Client: A phenylalanine sits amid the helical face of my target, a globin from Alphaproteobacteria, and my 74-residue minibinder is modelled with two helices lying across that face.

The target sequence: MTPDQIRLVQDSFREVVPIRAAAAALFYERLFAIDGNLRALFPVRDMTKQGAKLMASLGFVVHGLDRADTILPIVRELAKRHVGYGVEEHHYPIVGQALIETLAAGLGPAFTPAVREAWAAAYGLLASVMITAAREVQLAA

The starting binder: NNPPDVFNLSFFKEVYKFLKKLKKDLKEKLKNSKENGDLSEDERKWIKKIIELIDDMLEFVAELIKEEEEELKQ

Folding the sequences together gives this model.
Amino acid sequence: MTPDQIRLVQDSFREVVPIRAAAAALFYERLFAIDGNLRALFPVRDMTKQGAKLMASLGFVVHGLDRADTILPIVRELAKRHVGYGVEEHHYPIVGQALIETLAAGLGPAFTPAVREAWAAAYGLLASVMITAAREVQLAA
Amino acid sequence: NNPPDVFNLSFFKEVYKFLKKLKKDLKEKLKNSKENGDLSEDERKWIKKIIELIDDMLEFVAELIKEEEEELKQ
């Protein structure tokens, strides 16, 4: 990612925070619309608390994009826990699509092509780190 | 059946620690820029907006941590 792309992600995320509860709800709606089988990974039916945790975690990653070495160990541990709950590599593109659709709806005209490309790049980096960490767990087993 | 615990207490404590440090670093950057002028007006304005966001997130994450700690006591 370029410094300009990092700034675009951080600036646009600031606009999502006031609507974070609605954004999280829409994210899970989009996620399950893309692949309904993913609902089995979320046995709790009240997704409000899960959505709050998701938005806090996303904010952490977004504001760590320019400090990647600092957040990398934490992101890797997060990815390893996902394996224990049944998350697989093919799930990460589905999550990415749901995220982009959510941001498009939540940001409206502010979700310009440049902002969209910056978020796609940010998510691509995150997914790569998480998939790499997940593979380490699976190989050690 | 154990509930999913992808976002556990330890994780959010690390998130809180990271955000506190980031806020401190950004506030120092703003303070120093007033003395040496190394930041444009647009850059300072952007950093102030990020600090406001971090304050909101710190409050939000602190609530999550408190809820998780209360759940562990039960």

Consultant: That residue is target F60, met by binder F11, V15 and F18. Every structure and effect we discuss is a prediction, with no binding measurements behind it.

Client: In the binder, take P to V at position 4, N to W at 8, V to A at 15 and E to M at 71.

Consultant: P4 rests on target Y85, N8 grazes R81, V15 meets F60 and E71 pairs with K49. Computed binding goes down sharply. No reliable complex emerges, so the cause is unclear, though alanine may leave target F60 less covered.

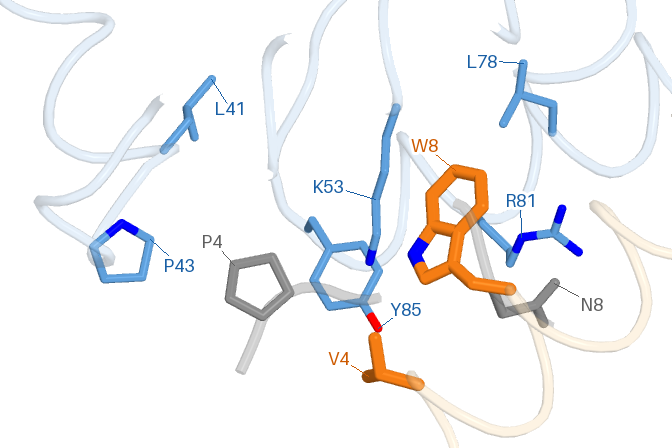
Replacements at binder positions 4 and 8 on the earlier pose, with old side chains gray, new ones orange, and target residues including R81 and Y85 blue. Each close-up shows one of several predicted models, with close polar atoms joined by dashes; the discussion ignores those that don't recur across predictions.

Client: What about V to A at position 6 and F to L at 18?

Consultant: V6 touches target H82 and Y85, while F18 nestles among F60, H63, G64, R67, T70 and I71. Predicted affinity is far lower, with no dependable placement. Both side chains shrink, and leucine may underfill the ring's space.

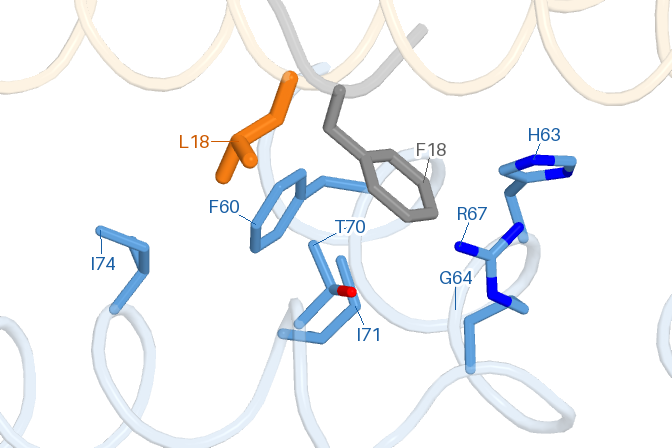
F to L at position 18, beside target F60, H63 and I71.

Client: And F to H at position 11, D to E at 25, L to H at 53 and F to Y at 60?

Consultant: F11 lies against target S57, F60, I74 and L78, and D25 pairs with R67. L53 meets target R14, V17 and H63, and the binder's own F60 covers target R20, A52, M55 and A56. The variant is predicted to be severely damaging. Its pose is uncertain, but two histidines may be too polar for these patches.

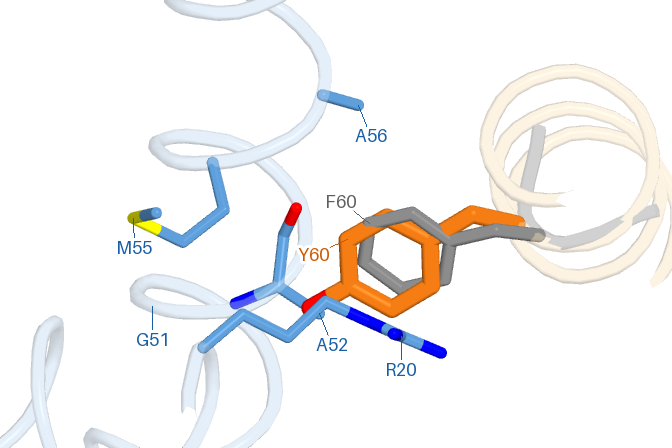
F to Y at position 60, overlaid on the earlier pose near target R20 and M55.

Client: Try W to Q at position 46, K to Y at 49, D to Q at 56 and L to T at 64.

Consultant: W46 leans on target R7 and Q10, binder K49 on target R14, and L64 on target A52 and K53; D56 has no lasting partner. Computed binding drops steeply and the docking becomes unreliable, perhaps because the second helix loses packing at separate points.

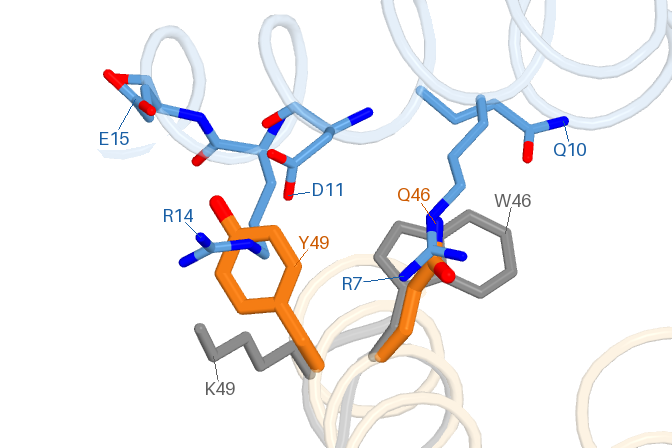
Replacements at positions 46 and 49 on the earlier pose, with target R7, Q10 and R14.

Client: How about F to D at position 7, F to V at 11, D to E at 25 and E to M at 68?

Consultant: F7 and F11 share target S57 and L78, while D25 forms a salt bridge to target R67, and E68 to target K49 and K53. Predicted affinity is much lower. No trustworthy pose remains; removing two rings and a charged anchor together is probably too much.

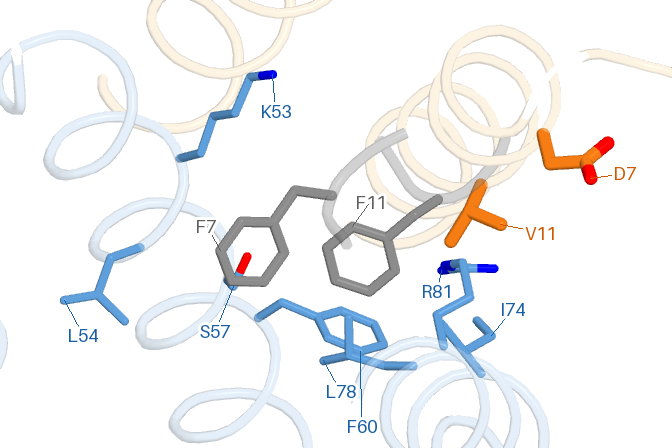
Replacements at positions 7 and 11 on the earlier pose, facing target S57 and L78.

Client: Consider N to T at position 8, V to R at 15, F to E at 60 and E to L at 67.

Consultant: N8 and E67 only brush the target, whereas V15 contacts target F60, and binder F60 the patch around target M55. This is predicted to be very damaging. The arrangement is unresolved, but charges at two nonpolar contacts are plausible culprits.

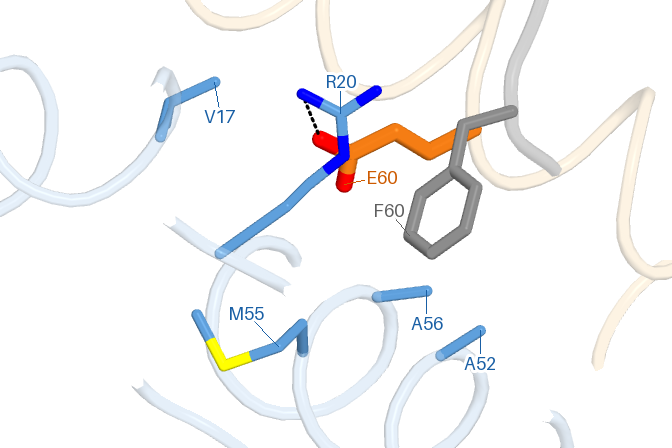
F to E at position 60, near target R20, A52 and M55.

Client: What of P to I at position 4 and D to W at 25?

Consultant: These touch target Y85 and R67, respectively. Computed binding falls a long way, leaving no convincing complex. Tryptophan cannot keep the salt bridge, though losing proline's rigidity could also matter.

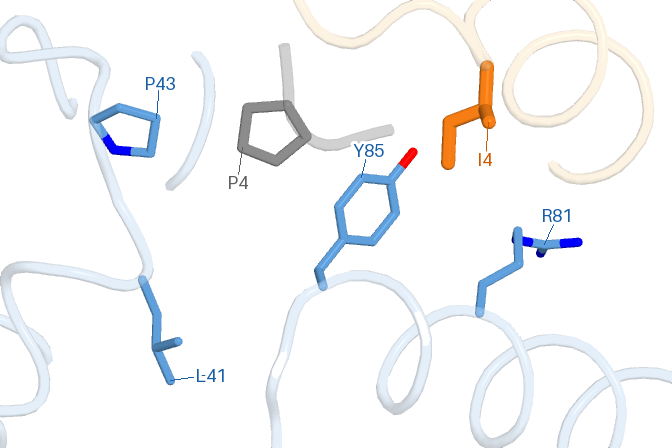
P to I at position 4, superposed on the earlier pose by target P43 and Y85.

Client: Suppose P to F at position 4, N to T at 8, V to T at 15 and L to I at 53.

Consultant: The originals meet target Y85, R81 (faintly), F60 and the V17 patch, in that order. Predicted affinity is far lower, and there are no reliable contacts to explain it. Threonine and isoleucine branch near the backbone, which might strain the helices.

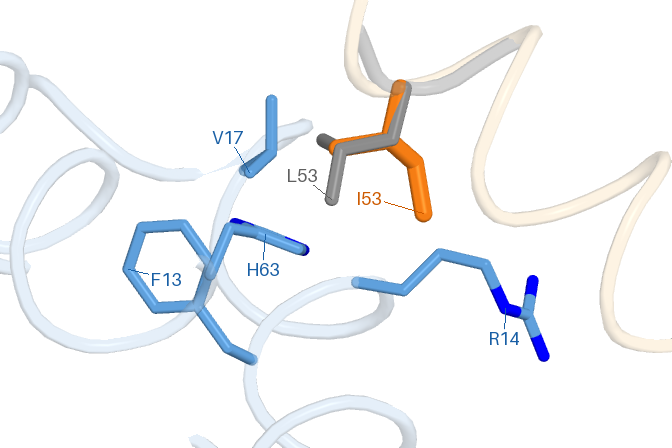
L to I at position 53 on the earlier pose, with target R14, V17 and H63.

Client: And D to K at position 56 with F to L at 60?

Consultant: D56 has no steady partner, and binder F60 covers target R20, A52, M55 and A56. Computed binding goes up greatly, making this variant the current lead. L60 rests on target R20, and K56 lies near that same positive residue, so the contacts hardly explain the gain. Leucine may fit more easily, but neither replacement is isolated.

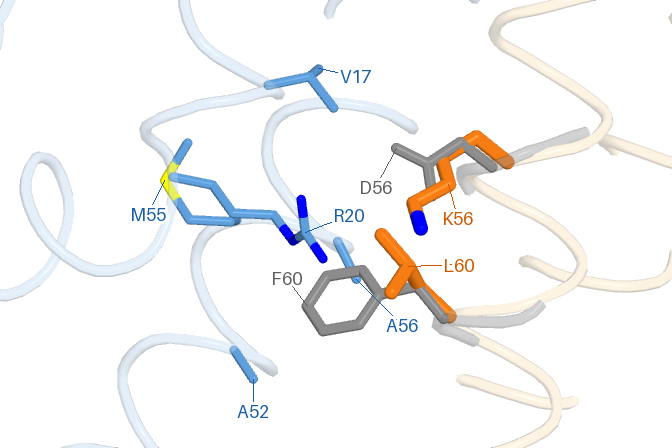
Replacements at positions 56 and 60, beside target V17, R20 and A56.

Client: From that lead, F to M at position 7, N to Q at 8, D to E at 25 and I to L at 50?

Consultant: F7 sits against target K53, L54, S57 and L78; the others now merely skim the target. The set is predicted to be highly damaging. Without a credible pose, the lost ring is only a suspect.

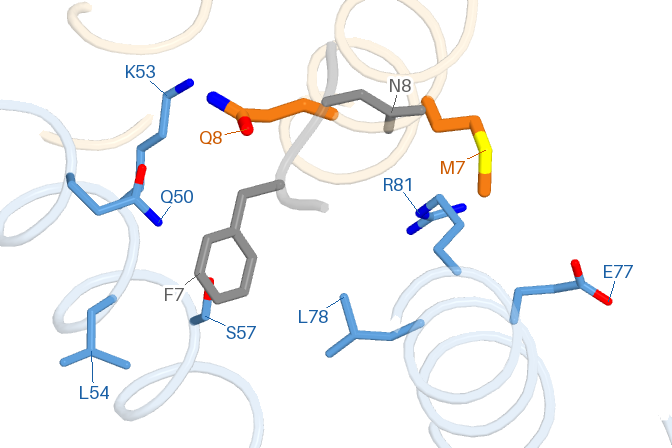
Replacements at positions 7 and 8 on the earlier pose, near target K53, L78 and R81.

Client: What about D to V at position 5, F to D at 7, E to K at 14 and W to N at 46?

Consultant: D5 pairs with target K53, which F7 also touches. E14 rests on target I74, and W46 lies on R7 and Q10 while hydrogen-bonding to D11. Predicted affinity is lower. V5 and D7 disengage, apparently outweighing a salt bridge from K14 to target E77 and a hydrogen bond from N46 to target R14.

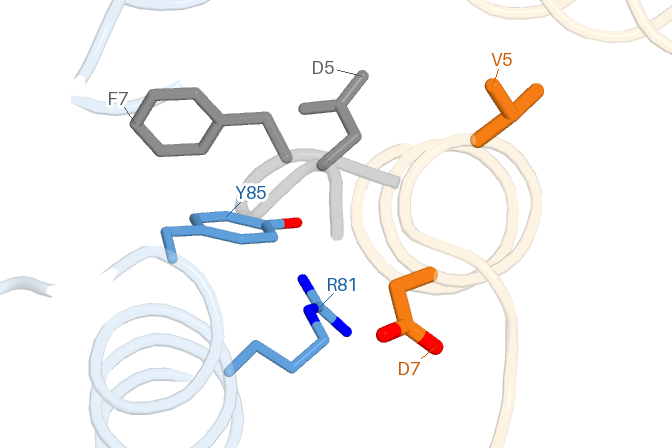
Replacements at positions 5 and 7, with the old binder laid onto the new pose by target R81 and Y85.

Client: Take P to F at position 3, V to W at 15, F to Q at 18 and M to V at 57.

Consultant: P3 touches target P43, V15 and F18 flank target F60, and M57 covers G59. Computed binding plunges, with no settled pose. Tryptophan may crowd target F60 just as glutamine withdraws aromatic packing from it.

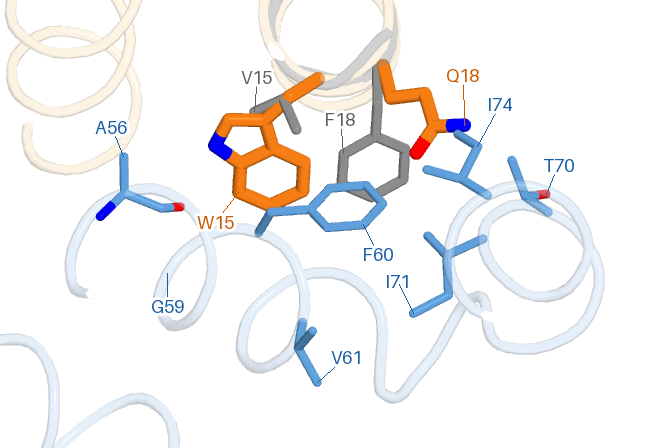
Replacements at positions 15 and 18 on the earlier pose, around target F60 and I71.

Client: How do F to W at position 7 and L to M at 64 fare?

Consultant: F7 reaches from target K53 to L78, and L64 meets A52 and K53. They are predicted to be strongly damaging together. The placement is doubtful; since both stay hydrophobic, shape may be the problem.

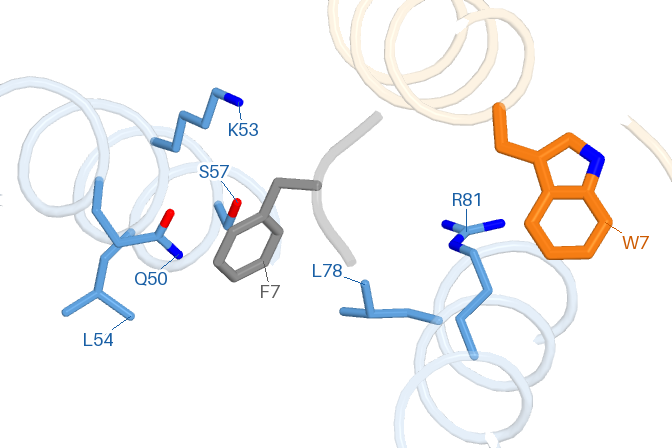
F to W at position 7, overlaid on the earlier pose near target K53, L54 and L78.

Client: And F to T at position 11 with W to Q at 46?

Consultant: F11 occupies the patch around target I74 and L78, and W46 engages R7, Q10 and D11. Predicted affinity is much lower, with no well-defined complex. Each helix probably loses an aromatic anchor.

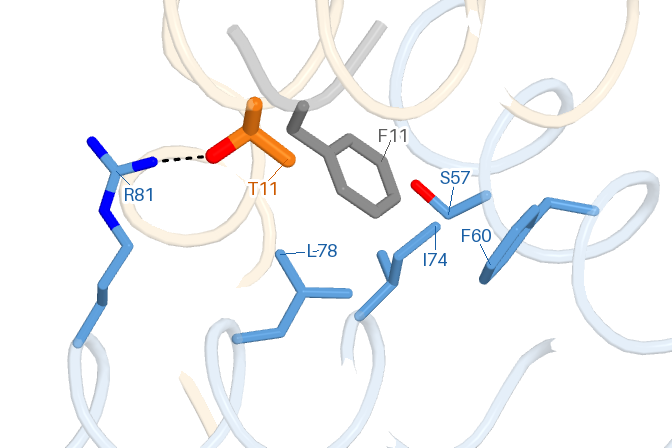
F to T at position 11, facing target F60, I74 and L78.

Client: Try P to E at position 4, E to K at 14, D to S at 38 and M to N at 57.

Consultant: P4, E14 and M57 touch target Y85, I74 and G59, respectively; D38 is in the binder's loop, without a steady contact. Computed binding goes up, and this becomes the current lead. N57 stays on target G59 and hydrogen-bonds to the backbone of A56, while binder L19 and L22 gain contact with target H63. A short amide plausibly suits backbone left accessible by small residues, although the credit belongs to the whole set.

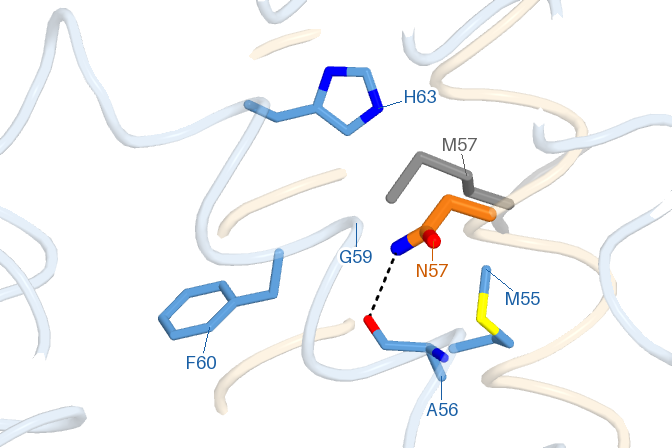
M to N at position 57, beside target A56 and G59.

Client: Building on that, F to E at position 7, F to Y at 11, K to Q at 21 and L to A at 53?

Consultant: F7 and F11 share target S57 and L78, K21 has no regular partner, and L53 meets target F13, R14, V17 and H63. The variant is predicted to be advantageous and takes over as the current lead. Y11 hydrogen-bonds to target S57 while lying against I74, L78 and R81. E7 also meets target R81, and as A53 nearly loses contact, binder I50 settles against target R14. Tyrosine may help by adding a hydroxyl while keeping the ring, though it is never assessed alone.

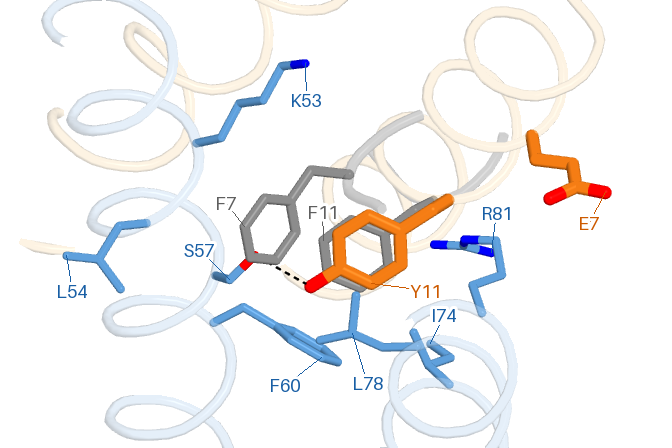
Replacements at positions 7 and 11, with target S57, L78 and R81.

Client: What about Y to M at position 11, F to Y at 18, L to D at 22 and N to M at 57?

Consultant: Y11 and N57 hydrogen-bond to target S57 and A56, F18 adjoins target F60, and L22 covers H63 and R67. Computed binding goes down heavily, and no pose is dependable. Losing both hydrogen bonds could contribute, as could added polarity at 18 and 22.

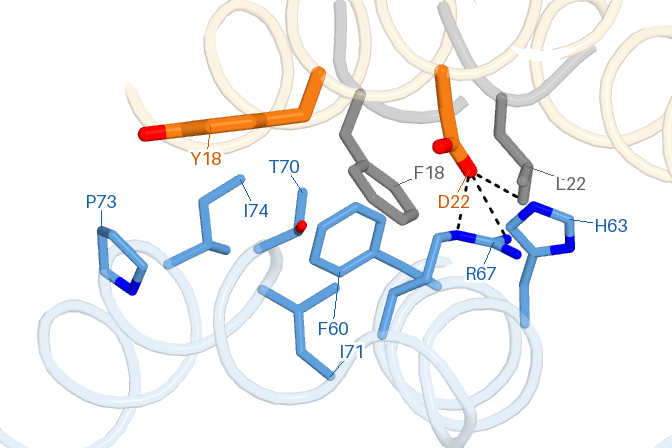
Replacements at positions 18 and 22, near target F60, H63 and R67.

Client: And V to K at position 6 with S to D at 33?

Consultant: Neither holds onto the target in the current lead. The pair is predicted to be tolerated, with no clear gain, and is not kept. Both stay unengaged, which probably explains it, although binder D42 gains a salt bridge to target R7.

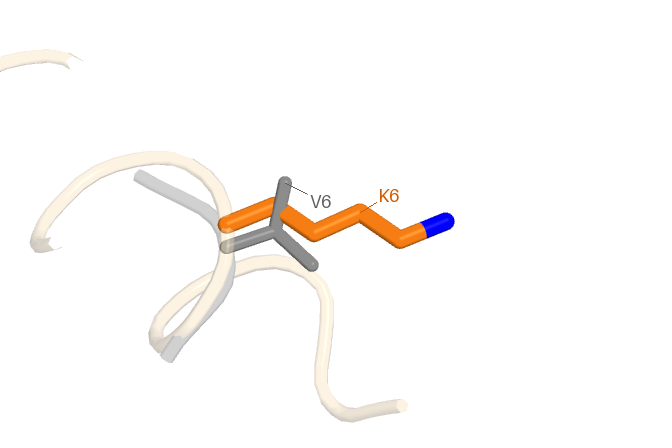
V to K at position 6, with no target residue close enough to draw.

Client: What of N to D at position 8 and E to K at 71?

Consultant: N8 brushes target K53, R81 and Y85, and E71 pairs with target K49. Predicted affinity is essentially unchanged, so the current lead stands. D8 forms salt bridges to target K53 and R81, while K71 faces the like charge of target K49; the effects may cancel.

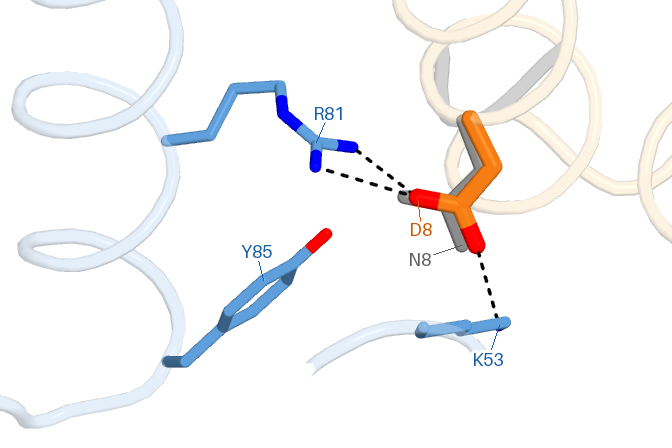
N to D at position 8, beside target K53, R81 and Y85.

Client: Which design comes out best overall?

Consultant: The current lead, whose predicted affinity is far higher than the starting binder's. It carries E4, E7, Y11, K14, Q21, S38, A53, K56, N57 and L60, and its interface is modelled with confidence.

Its sequence: NNPEDVENLSYFKKVYKFLKQLKKDLKEKLKNSKENGSLSEDERKWIKKIIEAIDKNLELVAELIKEEEEELKQ

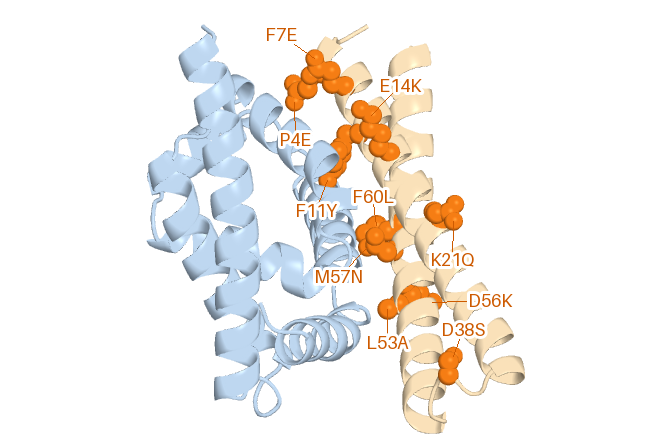
The whole final complex, with the target pale blue, the binder pale orange, and side chains that differ from the start as orange spheres.

Client: So what does this target want from a binder?

Consultant: On the first helix, the predictions favor compact valine at 15 and phenylalanine at 18 around target F60, plus a ring at 11 over target I74 and L78, where tyrosine also bonds to S57. On the second, they favor tryptophan at 46 by target R7, Q10 and D11, asparagine at 57 against the backbone of target A56, and leucines at 60 and 64 near target A52. Complementary charges line the edges: binder E4 with target R45, K14 with E77, D25 with R67, and E68 and E71 with K49.

They disfavor variants that strip the rings from 11, 18 or 46, or put bulk or charge at 15. Position 7 depends on context, since an acidic residue there appears in both losses and a gain. All these replacements come in groups, so each single-position preference remains an inference.